The target, an acyl dehydratase from Actinomadura: MTETEAIPAALAEVAPVERVATHLQAFLFSAATWNPHRIHYDRDYARHEGHPDVLVQSHLHACFISQALLNTVGDGARLVRFGWQNRAIACPGQRLVISGRAVAAASTGAGLRVDYELDERHESGEVAAVAWASVVLHARTSPLTRTRRRPS

The starting design, a 64-residue minibinder: MDELIKLLRKLGGTTDKKRMKELAKKIRELVKDDPETKRQVDAFLAVVEERAKRGIYYAYLFRQ

Predicted complex (target, then binder):
């Protein structure tokens, strides 16, 4: 059973957080995620393709956004839904500001679910990415109803 | 930073174990005085070395 709840004030906003990717970070992220695109690690190639520098990866944007959310909601929260959409390019060295707001909350059998809308913006205000996410706080799992997917 | 990335790409783009060792030595010397960068680089080099033992190379991932 799911019941609509007021959004707790402490969870209402993801306060602005600044992130700056480095060129090393972008290189290592391609290695870690096995992303073969040269636009992420070869500056000359990226410029030949019409970009100002190598590009921050789509999934690295997602990591920046999800980290900002999880840091705000705290260690007791479980991320249960996350989606994002890239809107503009970003290069290492550029400042990106992540912020968000809670848009709904609901009481569920697993705990309080809070739904968020987030964005990542360049200093100019241009949107680099948008995201939507849901977290569950105070998840309770009964030992009497064990499943194959026990979270511990 | 540009020099580090160039060396890392060269190391990632070869299957020659002797060249990998020579490049790793250069890379470690380049970053020896920057502990945060050194920690990240050392972690990457350890993965490269472990994968090379199993015949897995980054050569097609990081083109020259």

The site on the target was largely helical. His23, Leu24, Phe27, Leu28, Ser30 and Ala31 formed a mostly nonpolar stretch, followed by a loop carrying Trp34, Asn35 and Pro36, then a more polar region around Arg38, Tyr41 and Arg43. The binder met it with its first and third helices and its tail loop. Every structure and binding outcome here was computed, not measured.

The first variant combined Arg9Gly and Phe44Ile. Arg9, in helix 1, lay against the target's Phe27 and Tyr41 and formed a salt bridge with its Asp42, while Phe44, in helix 3, covered the target's Phe27, Leu28 and Ala31. The predicted affinity trailed that of the starting design, with no reliable placement of the binder. Glycine may have loosened the helix, or isoleucine covered too little surface.

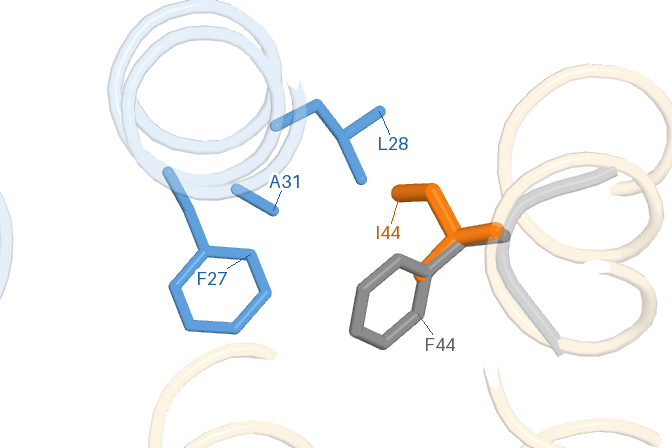
Phe44Ile overlaid on the earlier pose, with the old side chain gray, the new one orange and target Phe27, Leu28 and Ala31 blue. Only one of the repeated predictions is pictured each time, with dashes for its possible hydrogen bonds; only those that persist from model to model count as bonds in the text.

Gly12Leu, Val47Ser and Arg54Lys changed three helical residues that had no steady contact with the target. Together they strongly favored predicted binding, and this became the working design. Only Leu12 reached the target, settling against Phe27. It plausibly added nonpolar burial and steadied helix 1, though its share was not isolated. Elsewhere some contacts dropped away, but Arg51 and Ile56 met the target's Trp34, and Tyr58 hydrogen-bonded to the backbone of its Ala31.

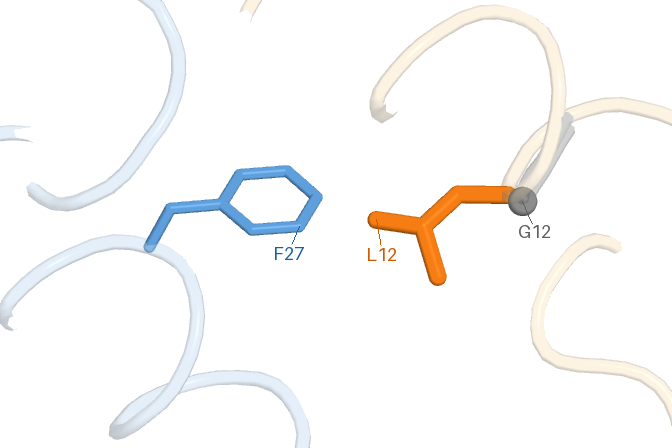
Gly12Leu beside target Phe27.

Next came Arg9Gln and Tyr58Lys. Arg9 still held its salt bridge, and Tyr58, in the tail, rested on the target's Ala31 and Trp34. With these changes, binding was likely to be far poorer, and the pose was uncertain. A flexible, charged lysine may be a poor substitute for a ring on that surface.

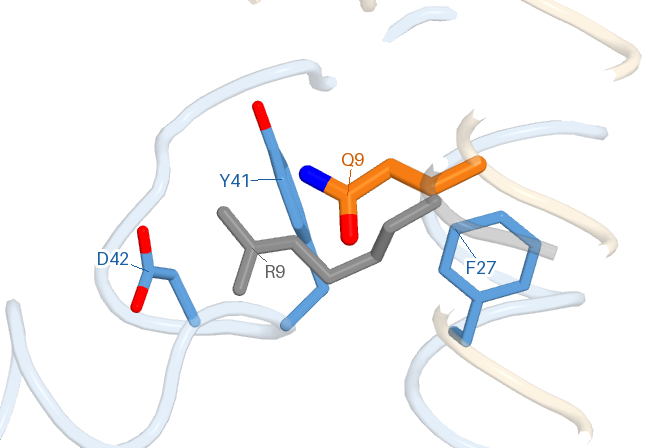
Arg9Gln with target Phe27, Tyr41 and Asp42.

Tyr58His revisited that ring, alongside Arg63Pro at a tail residue that touched the target's Arg38 and made a backbone hydrogen bond to its Tyr41. The predicted affinity exceeded that of the working design, and both changes were kept. Each new residue preserved its predecessor's contacts, and Phe44 slipped off the target's Phe27, so contacts did not explain the gain. Proline may have stiffened the tail in a useful shape.

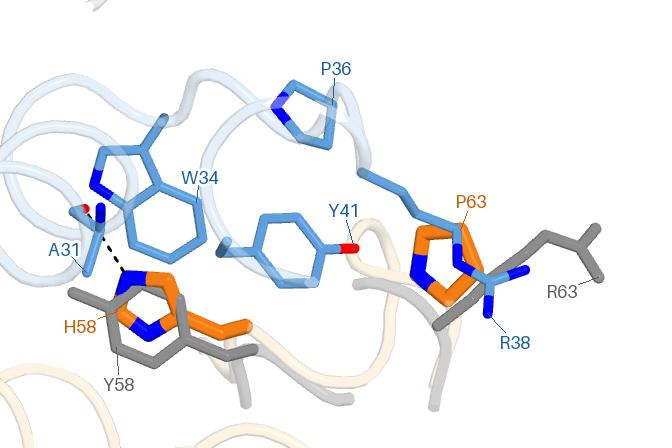
Tyr58His and Arg63Pro with target Ala31, Trp34, Pro36, Arg38 and Tyr41.

His58Met and Pro63Gln replaced the same two residues, one on the target's Ala31 and Trp34, the other at its Arg38 and Tyr41. The pair strongly disfavored modeled binding and gave no trustworthy pose. Methionine lacks both the ring and its hydrogen-bonding ability, and glutamine may have let the tail wander.

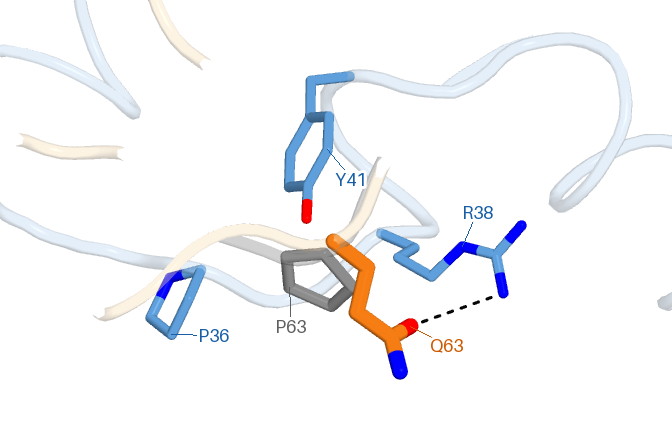
Pro63Gln near target Pro36, Arg38 and Tyr41.

Another variant joined Met1Arg, Ile5Trp and Phe62Gln. Met1 and Ile5 touched the target's Leu24, with Ile5 also reaching its Phe27, while Phe62 nestled among the target's Ser30, Trp34, Asn35, Pro36 and Tyr41. Binding was expected to be much weaker, and the complex could not be modeled with confidence. Losing the well-surrounded ring at 62 was one plausible cause.

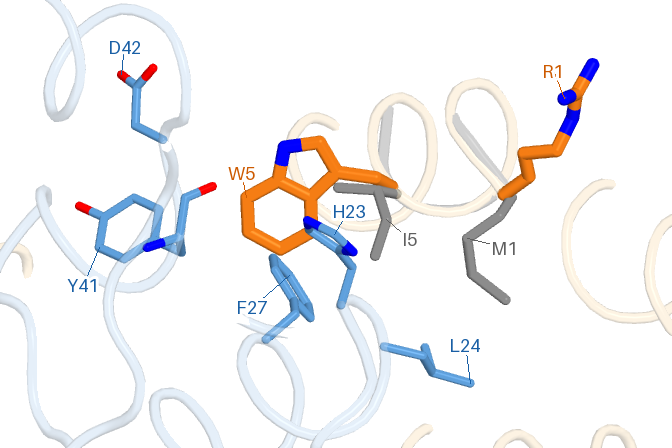
Ile5Trp and Met1Arg overlaid on the earlier pose, with target His23, Leu24, Phe27, Tyr41 and Asp42.

Leu8Ile and Val41Met altered a leucine resting on the target's Phe27 and a helix 3 valine that only grazed its Leu24. The computed affinity fell far short of the working design's, with no dependable pose. Both swaps stayed nonpolar, so shape may have mattered: isoleucine branches closer to the backbone, and methionine is longer than valine.

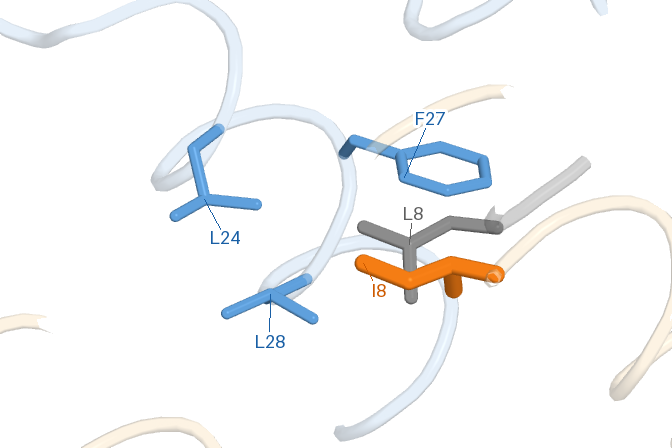
Leu8Ile with target Leu24, Phe27 and Leu28.

Leu8Ala, Leu12Ile and Ile56Val changed two residues on the target's Phe27 and one on its Trp34. They weighed heavily against predicted binding. All three new side chains kept their partners, although Ile5 lost touch with the target's Phe27. Alanine and valine probably buried less surface while making the same contacts.

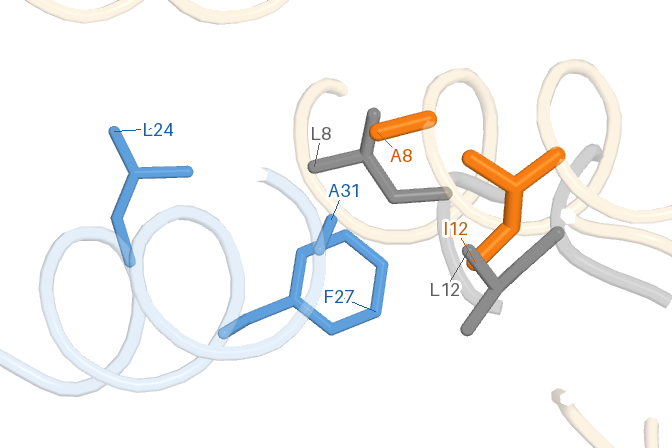
Leu8Ala and Leu12Ile with target Leu24, Phe27 and Ala31.

Gln40Glu, Phe44Ala and Pro63Arg followed. Gln40 had touched the target's Leu24, Phe44 its Leu28 and Ala31, and Pro63 its Arg38 and Tyr41. Binding was likely to be far poorer, and no convincing pose emerged. Removing the ring at 44 may have left a gap, while glutamate brought charge toward a nonpolar patch.

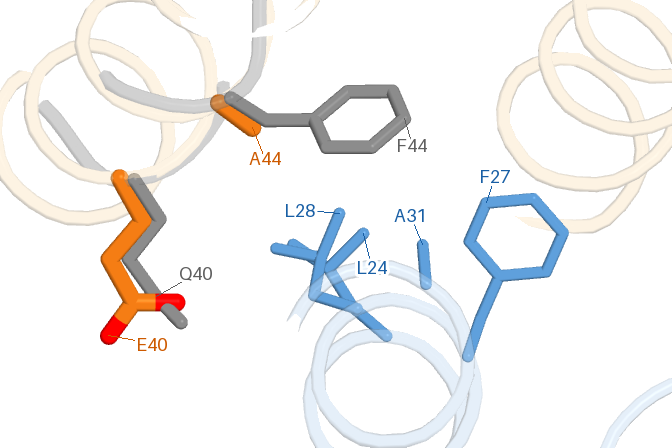
Phe44Ala and Gln40Glu overlaid on the earlier pose, with target Leu24, Phe27, Leu28 and Ala31.

Leu4Met and Ile5Trp changed neighbors in helix 1, both on the target's Leu24, with Ile5 also on its Phe27. The predicted affinity lagged far behind the working design's. Trp5 lay against the target's His23 and Phe27 but left its Leu24, which Met4 only brushed and Met1 no longer reached. The bulky tryptophan may have pried this end of the binder off that leucine.

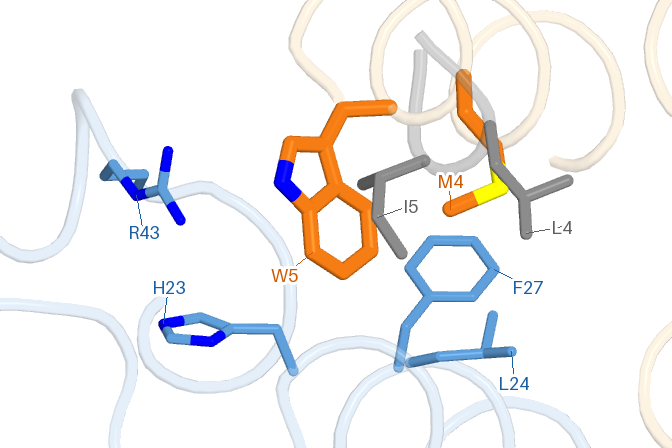
Ile5Trp and Leu4Met with target His23, Leu24, Phe27 and Arg43.

His58Tyr and Leu61Tyr replaced two tail residues touching the target's Trp34, with His58 also bonded to the backbone of its Ala31. The pair favored modeled binding and entered the working design. Both tyrosines kept those contacts. Leu12, Val41 and Phe44 gained packing on the target's Tyr41, Leu24 and Phe27, respectively, while Ile5 left its Phe27. Since position 58 merely returned to its original residue, a new aromatic face against the tryptophan at binder position 61 was a tempting but unproven explanation.

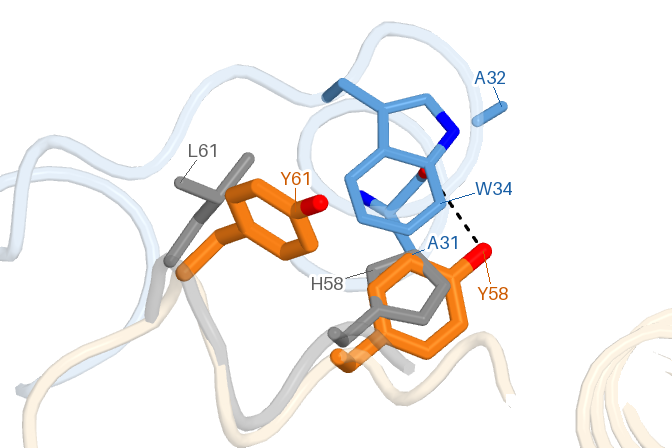
His58Tyr and Leu61Tyr with target Ala31, Ala32 and Trp34.

Arg9Asn and Arg51Tyr exchanged two arginines, the first touching the target's Phe27 and paired with its Asp42, the second lying on its Trp34. Binding was expected to be better, and both changes were carried forward. Asn9 stayed on the target's Phe27 and traded the salt bridge for a hydrogen bond to the backbone of its Tyr41. Tyr51 both packed against and hydrogen-bonded to the target's Trp34. Either new bond could have helped, and the salt bridge appeared dispensable here.

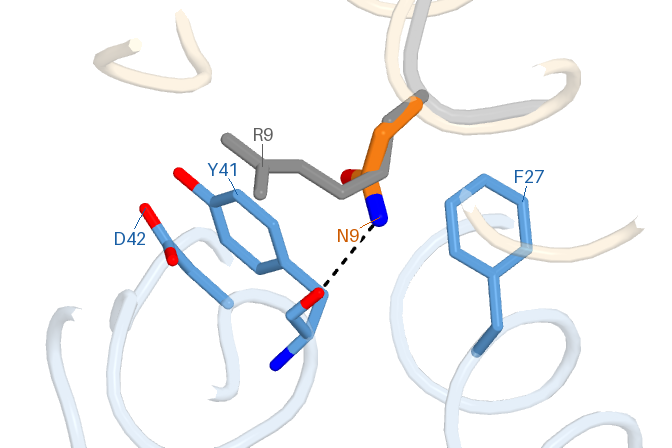
Arg9Asn with target Phe27, Tyr41 and Asp42.

Leu8Tyr and Phe62Val changed the leucine on the target's Phe27 and the ring lodged between its Trp34 loop and Tyr41. The predicted affinity was far below the working design's, and the pose was unreliable. Tyrosine may have crowded the first spot, and valine underfilled the second.

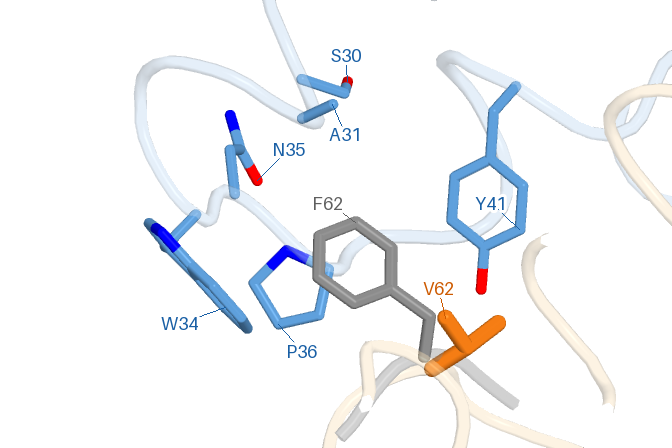
Phe62Val overlaid on the earlier pose, with target Ser30, Ala31, Trp34, Asn35, Pro36 and Tyr41.

Met1Phe and Pro63Thr altered opposite ends of the binder, where Met1 touched the target's Leu24 and Pro63 bonded through its backbone to the target's Tyr41. They strongly disfavored computed binding. Thr63 kept that bond, but Phe1 shifted to the target's His23 and Arg43, and Asp2 lost its salt bridge to that arginine. The ring may have disrupted the ion pair, or the tail may have missed proline's rigidity.

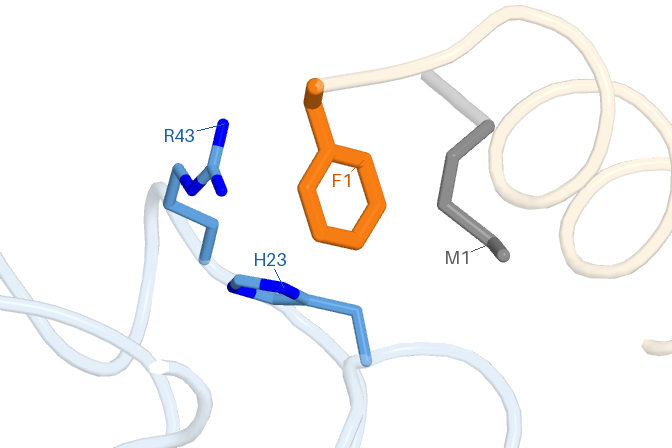
Met1Phe near target His23 and Arg43, with the old binder overlaid on the new pose.

Ile5Lys, Gln40Asp and Phe44Leu came together. Ile5 had touched the target's His23 and Leu24, Gln40 had skimmed its Leu24 and Leu28, and Phe44 had spanned its Phe27, Leu28 and Ala31. Binding was likely to be much poorer, with the binder's position left in doubt. Two new charges and a smaller side chain probably suited this greasy surface badly.

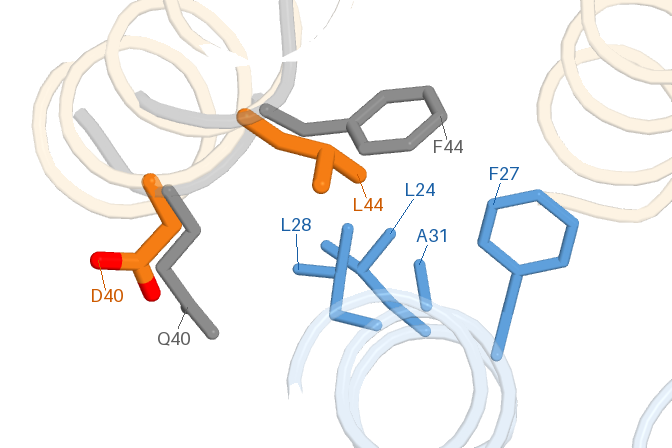
Phe44Leu and Gln40Asp overlaid on the earlier pose, with target Leu24, Phe27, Leu28 and Ala31.

Leu8Val and Leu12Phe resized two leucines on the target's Phe27, the second also touching its Tyr41. The modeled affinity trailed the working design's by a wide margin, without a secure pose. Shrinking one and enlarging the other may have spoiled the fit around the target's ring.

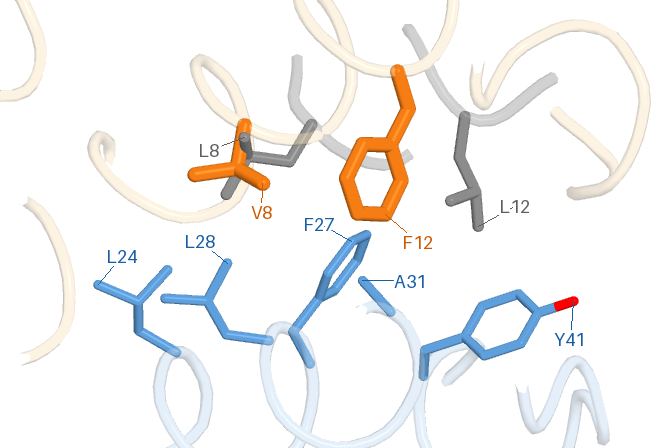
Leu12Phe and Leu8Val with target Leu24, Phe27, Leu28, Ala31 and Tyr41.

Asp2Glu, Leu8Phe and Phe44His changed the partner of the target's Arg43 and two residues on its Phe27. The trio strongly disfavored predicted binding and yielded no credible pose. Phenylalanine may have been too bulky at 8, or histidine too polar at 44.

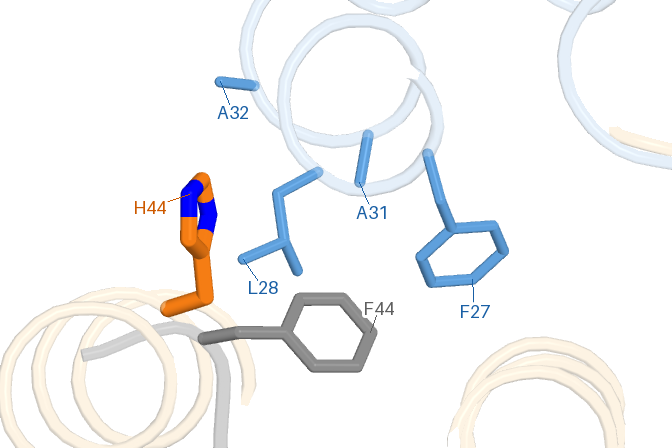
Phe44His with target Phe27, Leu28, Ala31 and Ala32.

The best design overall carried Arg9Asn, Gly12Leu, Val47Ser, Arg51Tyr, Arg54Lys, Leu61Tyr and Arg63Pro. It had a confidently modeled interface and was predicted to bind far better than the start.

Its sequence: MDELIKLLNKLLGTTDKKRMKELAKKIRELVKDDPETKRQVDAFLASVEEYAKKGIYYAYYFPQ

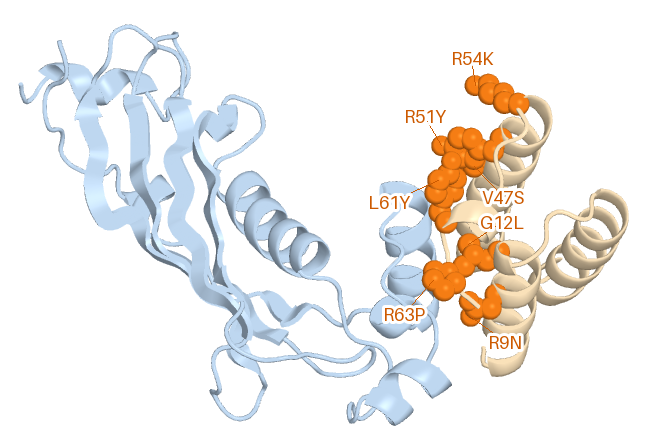
The final complex, with the target pale blue, the binder pale orange and side chains that differ from the start as orange spheres.

For this target, the predictions favor close nonpolar packing: Met1, Leu4, Ile5 and Val41 on the target's Leu24, and Leu8, Leu12 and Phe44 on its Phe27. They favor surrounding the target's Trp34 with Ile56 and aromatic rings at binder positions 51, 58, 61 and 62, with hydrogen-bonding groups at 51 and 58. At the polar edge, they favor Asp2 opposite the target's Arg43, and Asn9 and the backbone of Pro63 bonded to its Tyr41.

Changes always came in groups, so the cautions at single positions are inferences. Still, every variant that replaced Ile5, Leu8, Phe44 or Phe62 had weaker predicted binding. The models argue against putting charge on the nonpolar patch, removing the ring at 58 or the proline at 63, and assuming that one greasy side chain can stand in for another.